# Substitutions in a minibinder against a PDZ domain-containing protein

Our target was a PDZ domain-containing protein from Eumetazoa.

Target sequence: MADEEIKTVKQLIAEKDAIEQEIKEFQDVLASQKNVGMEENLIDAEGYPRDDIDVYTVRIARNRIICLQNDHKAKMKEIEEGLHKVHAKAKENKRENGTEQASTESRDVNLTPFLRVESVTPHSPAAKAGLEVGDNILKFGSLSAQNFQGLQNIASVVQHSKGIPLHVTIQREDKRKNISLTPNTWPGKGLLGCHIVPIK

Starting binder: SNFMSPRDRRLFREFMRRAKRLFEEFERTGDEERLEREFRRLMREYEKRFSSKKAREEFRRKMRAVYQYNKPIPQ

Every structure and change in binding described here was predicted by a computational model, and none was measured.

## 1. K53P

We began with K53P, which left the binder about as likely to bind, by the model. Binder position 53 sat in a loop, where neither lysine nor the more rigid proline kept in contact with the target. The starting design remained the incumbent, our best so far.

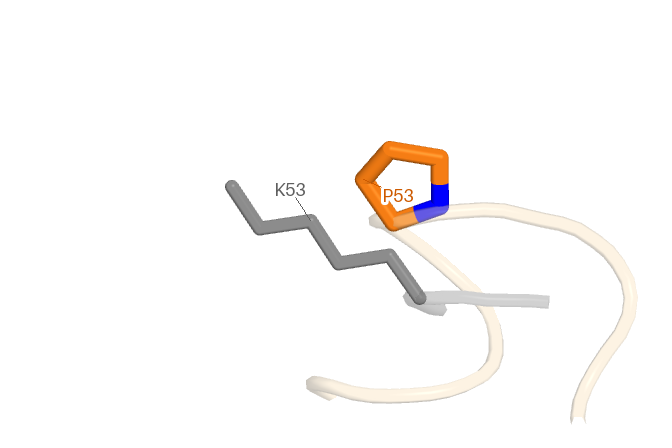
K53P, with the old side chain gray and the new one orange; target residues, blue in close-ups, are too distant to appear. Only one of the repeated predictions is pictured each time, with dashes for its possible hydrogen bonds; the description keeps to bonds found in a majority of the models.

## 2. E27Q+K62Q

With E27Q+K62Q, predicted binding became far less likely. Binder Glu27, in helix 1, had no lasting target contact, but Lys62, in helix 3, had formed a salt bridge with target Asp44. After the substitutions, the model could not place the binder with confidence. Losing that charge pair was the natural suspect, although this variant could not separate the two changes.

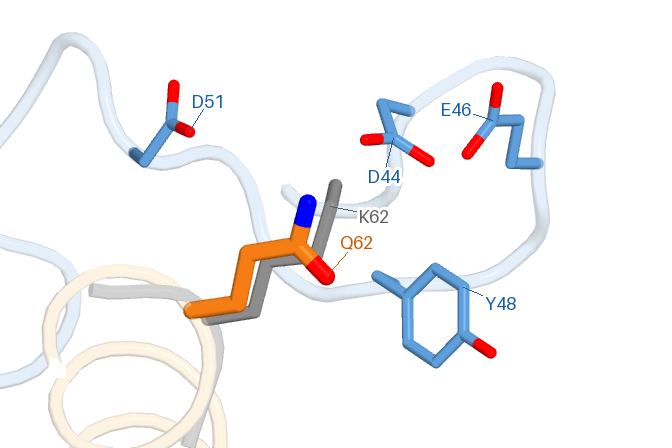
K62Q, with target Asp44, Glu46, Tyr48 and Asp51.

## 3. K62H

K62H alone made the binder far less likely to bind, in the model's estimate. Again no reliable complex emerged, and this time position 62 was isolated. Histidine is shorter than lysine and mostly uncharged at neutral pH, so it probably could not replace the bridge to target Asp44. We kept Lys62.

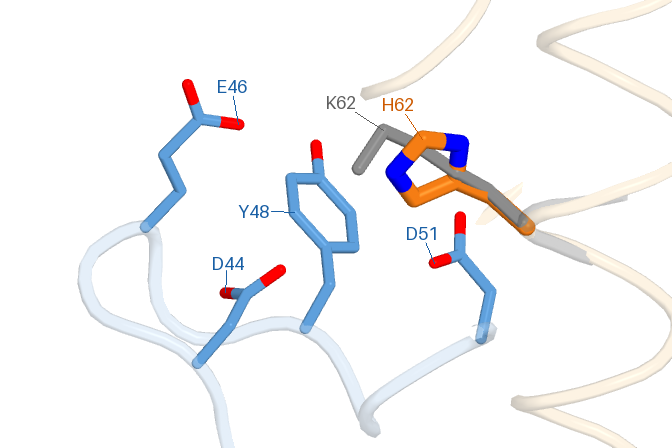
K62H laid onto the earlier design's pose, beside target Asp44, Glu46, Tyr48 and Asp51.

## 4. Q68L

Next came Q68L, which the model judged far more likely to bind. Binder Gln68, in helix 3, had rested against target Tyr56 and made a backbone hydrogen bond to target Arg59. Leucine kept both interactions, while the binder's neighbouring Tyr69 lost its contact with target Val55.

Why so large an effect from such similar contacts? Plausibly, a nonpolar side chain suited the tyrosine ring better than an amide, which is costly to take out of water. Leucine also favours helices. This variant became the incumbent.

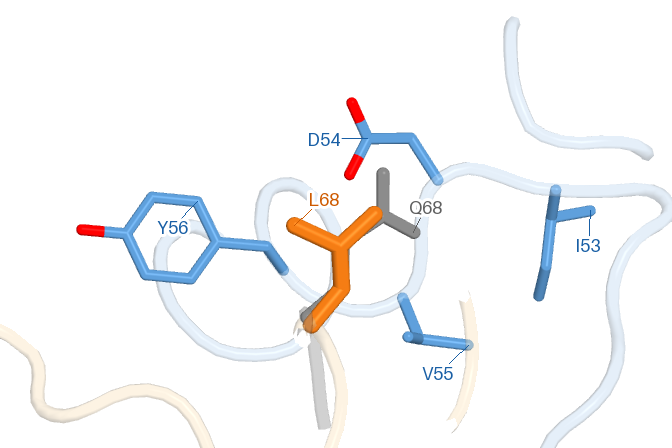
Q68L, with target Ile53, Asp54, Val55 and Tyr56.

## 5. M16S+E27S

The modelled likelihood of binding hardly moved with M16S+E27S. In the incumbent, these helix 1 residues both reached the target: Met16 lay against target Tyr48, and Glu27 hydrogen-bonded to target Asn184. The short serines only grazed those partners, and binder Tyr69 lost a hydrogen bond to target Lys162. Apparently these contacts contributed little on balance. Neither substitution was kept.

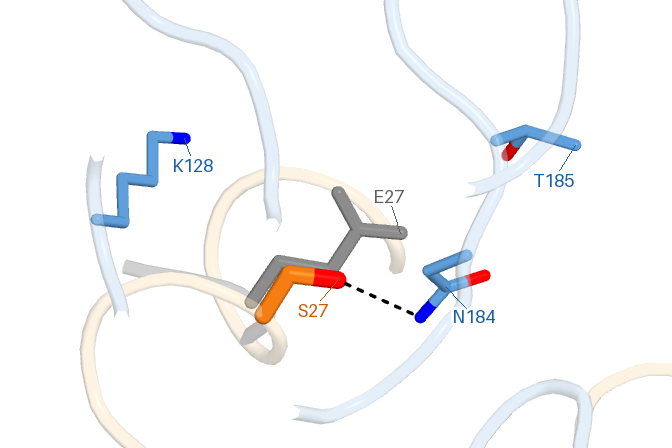
E27S, with target Lys128, Asn184 and Thr185.

## 6. E47M+K62M

E47M+K62M was far less likely to bind than the incumbent, by the model. Binder Glu47, in helix 2, had no regular partner on the target. Lys62, however, had by now been bridging target Asp44 and Glu46 while leaning on target Tyr48. The variant gave no dependable complex to inspect.

Methionine offers much of lysine's length without its charge. Taken with glutamine and histidine, it suggested that this acidic target loop needed a positive charge, though E47M may have contributed. The incumbent stayed.

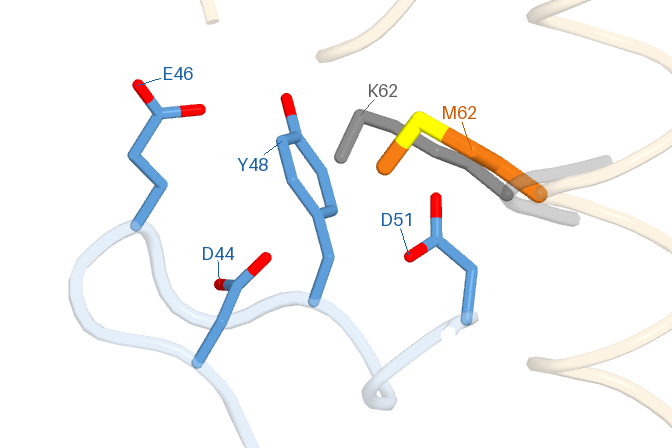
K62M, with target Asp44, Glu46, Tyr48 and Asp51.

## 7. Y69L

Y69L made binding far less likely in the prediction. Consider what this helix 3 tyrosine had been doing: it nestled against target Leu42, Ile43 and Pro49, hydrogen-bonded to target Lys162, and made a backbone hydrogen bond to target Arg59. With leucine, the binder's placement became uncertain. Being hydrophobic was seemingly not enough, and the patch may have needed the reach and flat face of a ring. Tyr69 was retained.

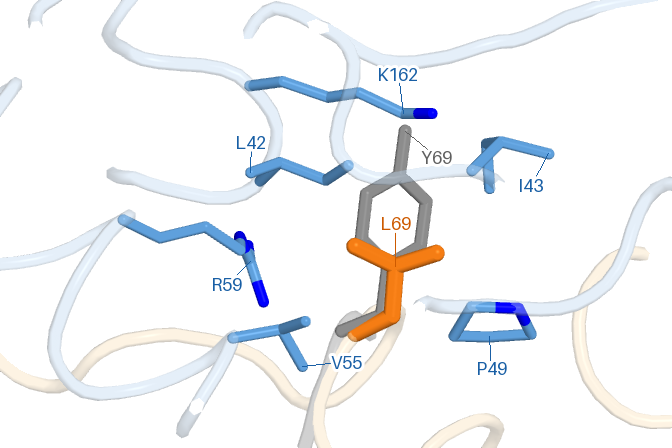
Y69L, with target Leu42, Ile43, Pro49, Val55, Arg59 and Lys162.

## 8. E27D+I73V

The model found E27D+I73V less likely to bind. Shortening binder Glu27 to aspartate removed its hydrogen bond to target Asn184. Binder Ile73, in the loop after helix 3, had touched target Tyr56, Arg59, Ile60 and Ile164; valine, a carbon smaller, kept all but Arg59.

Since serine had been tolerated at position 27 in variant 5, reduced packing at position 73 seemed the likelier cause, but neither change was tested alone. Both were dropped.

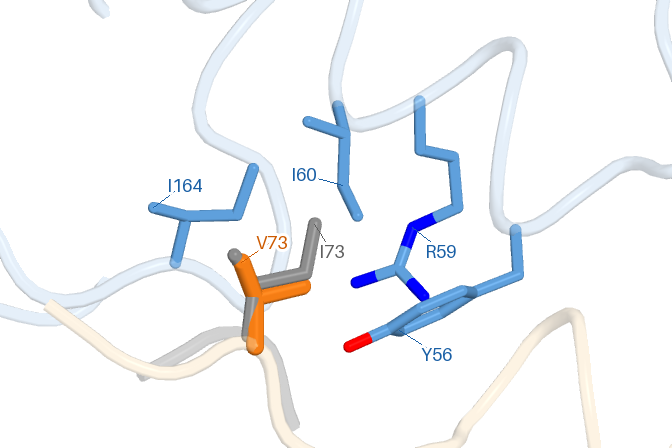
I73V, with target Tyr56, Arg59, Ile60 and Ile164.

## 9. E58R+F59Y

E58R+F59Y, both in helix 3, made the design more likely to bind, by the model. Binder Glu58 had held a negative charge near target Asp51, whereas arginine only brushed that residue. Binder position 59 had no persistent target contact as either phenylalanine or tyrosine.

Elsewhere, binder Lys62 lost its bridge to target Glu46, and both it and binder Met63 came away from target Tyr48. Relief of charge repulsion could have outweighed those losses, though we could not divide the credit between the substitutions. Both entered the new incumbent.

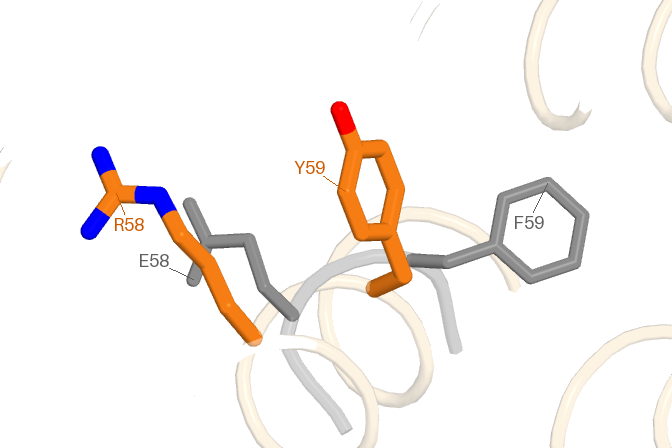
E58R+F59Y, with no target residue near enough to be drawn.

## 10. A65K+K71R

For A65K+K71R, binding was predicted to be far less likely. Binder Ala65, in helix 3, had sat against target Pro49 and Asp51. Binder Lys71, in the following loop, had lain on target Tyr56 and made a backbone hydrogen bond to target Arg59.

The model settled on no convincing arrangement for the variant. A lysine near an aspartate might sound attractive, but there may have been room only for something small. Arg71 could also have been responsible, and we kept neither.

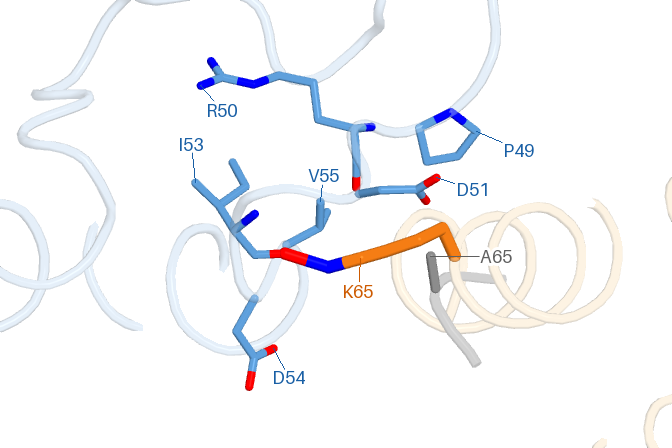
A65K, with target Pro49, Arg50, Asp51, Ile53, Asp54 and Val55.

## 11. Y69I+P74W

Y69I+P74W left the binder far less likely to bind, according to the model, and without a trustworthy position on the target. Binder Tyr69 had covered target Leu42, Ile43 and Pro49, while the loop residue Pro74 had only skimmed target Tyr56. The result echoed Y69L, again suggesting that an aliphatic side chain could not stand in for tyrosine, although the bulky tryptophan may have done its own damage. The incumbent held.

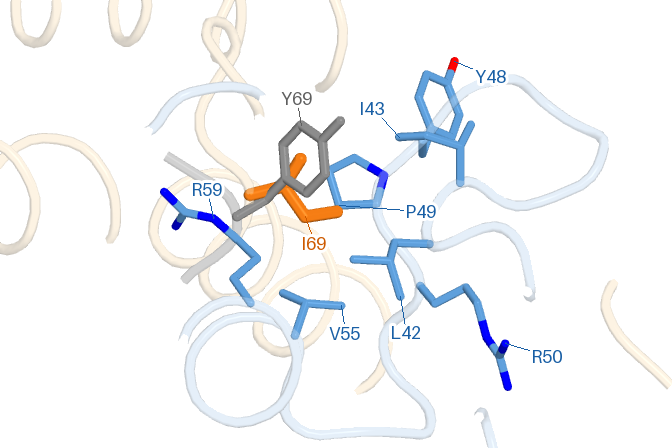
Y69I laid onto the earlier design's pose, with target residues including Leu42, Ile43, Pro49 and Arg59.

## 12. F26Y

F26Y was about as likely to bind as the incumbent, by the model. It added a hydroxyl to a ring in the binder's helix 1 that had no stable target contact before or after. It was not carried forward.

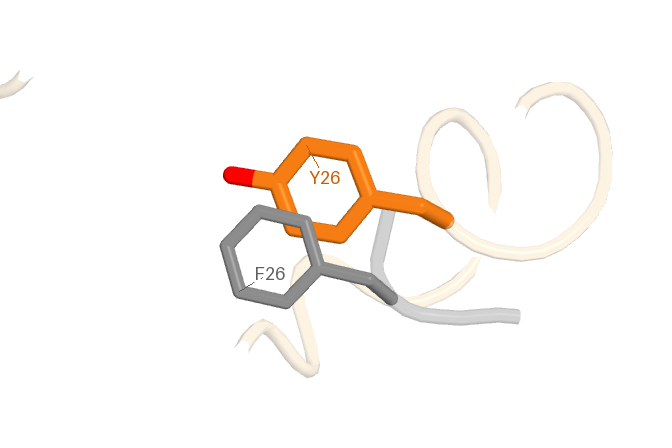
F26Y, with no target residue close enough to appear.

## 13. A55N+N70L

With A55N+N70L, the model rated binding more likely. Binder position 55, in a loop, made no sustained target contact in either form, and position 70, in helix 3, just grazed target Arg59 before and after.

The contacts shifted elsewhere. Binder Met4 settled against target Tyr48, and binder Ile73 gained target Asn63 while leaving Tyr56 and Ile164. Leucine may have steadied the helix better than asparagine, but the contacts offered no clear explanation. The pair went forward together as the new incumbent.

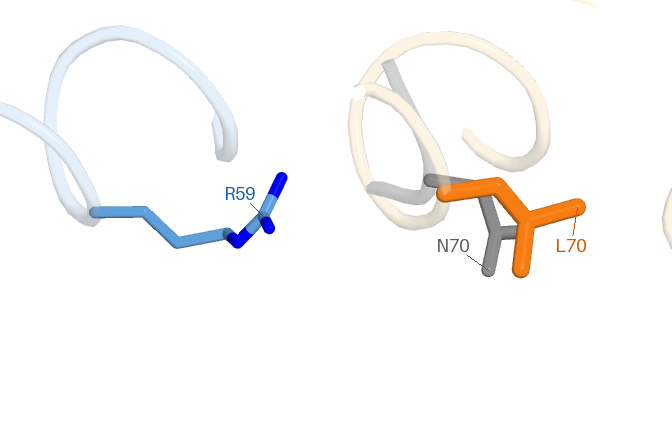
N70L, with target Arg59.

## 14. F12W+L68Q

F12W+L68Q came out less likely to bind in the model. At binder position 12, in helix 1, tryptophan lay against target Tyr48 as phenylalanine had. The restored Gln68 kept leucine's contacts with target Tyr56 and Arg59, and added packing against target Asp54 and Val55, plus a hydrogen bond to the Val55 backbone. Binder Met16 lost touch with target Tyr48.

Notice that glutamine's extra contacts did not bring a better result. That agreed with variant 4, though Trp12 may have affected the size of the decline. We kept Phe12 and Leu68.

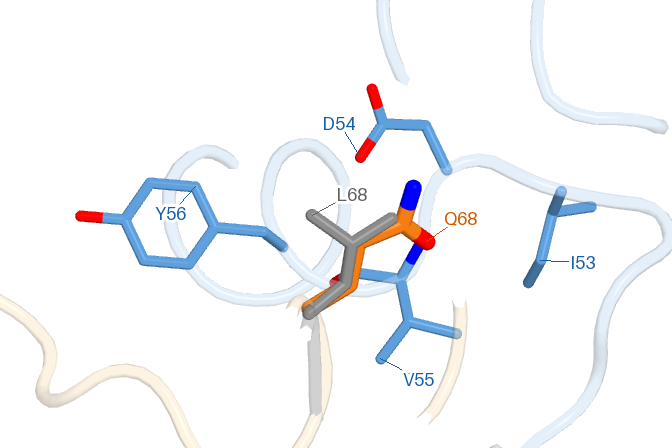
L68Q, with target Ile53, Asp54, Val55 and Tyr56.

## 15. L68V

By the model, L68V was far less likely to bind. Binder Leu68 had met target Tyr56 with its side chain and Arg59 through a backbone hydrogen bond; the valine variant could not be reliably positioned. So nonpolar character alone did not explain leucine's advantage. Valine is shorter and branches next to the backbone, so it may have reached the ring poorly or strained the helix. Leucine stayed.

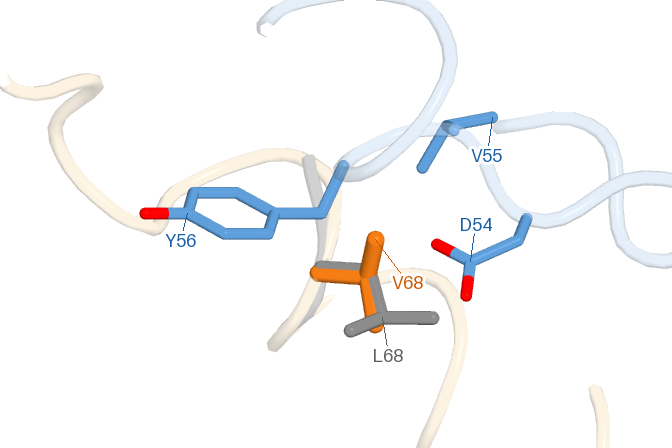
L68V laid onto the earlier design's pose, beside target Asp54, Val55 and Tyr56.

## 16. I73T

I73T made predicted binding less likely. Binder Ile73 had rested on target Arg59, Ile60 and Asn63, and threonine held on to Arg59 alone. A smaller, more polar side chain probably covered this helical surface less well, consistent with the earlier variant containing Val73. The incumbent was unchanged.

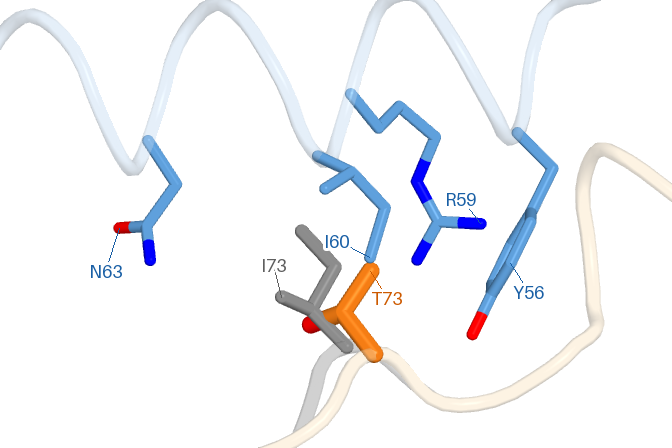
I73T, with target Tyr56, Arg59, Ile60 and Asn63.

## What this target wanted from a binder

The best design was variant 13, carrying A55N+E58R+F59Y+Q68L+N70L. By the model, it was far more likely to bind than the start, and its interface was predicted with confidence.

Final binder: SNFMSPRDRRLFREFMRRAKRLFEEFERTGDEERLEREFRRLMREYEKRFSSKKNRERYRRKMRAVYLYLKPIPQ

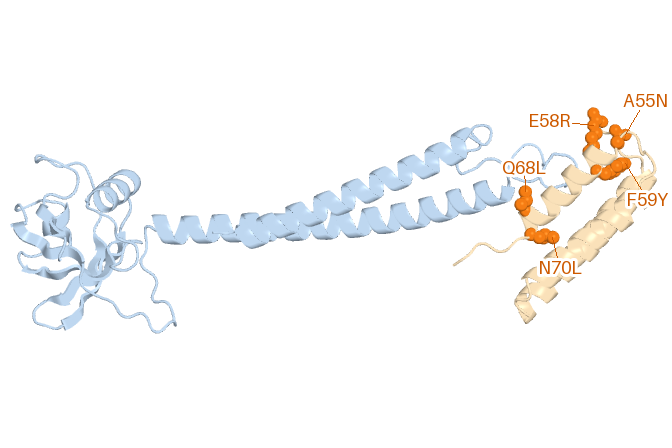
The whole final complex, with the target pale blue, the binder pale orange and side chains that differ from the start as orange spheres.

The predictions favoured an interface carried by the binder's helix 3 and the loop after it. They preferred a long, positive Lys62 opposite target Asp44, a nonpolar, helix-friendly Leu68 on target Tyr56, an aromatic Tyr69 over target Ile43 and Pro49, and a bulky, hydrophobic Ile73 against target Ile60. Backbone hydrogen bonds tied binder positions 68, 69 and 71 to target Arg59.

Around that core, binder Arg61 paired with target Asp51, and binder Met4, Phe12 and Met16 met target Tyr48, though none was tested alone. Paired substitutions also hinted at keeping binder position 65 small, position 58 free of negative charge and position 70 suited to a helix.

The changes to avoid, by these predictions, were removing the charge at binder position 62, putting valine or glutamine at 68, trading the ring at 69 for an aliphatic chain, and making 73 smaller and more polar.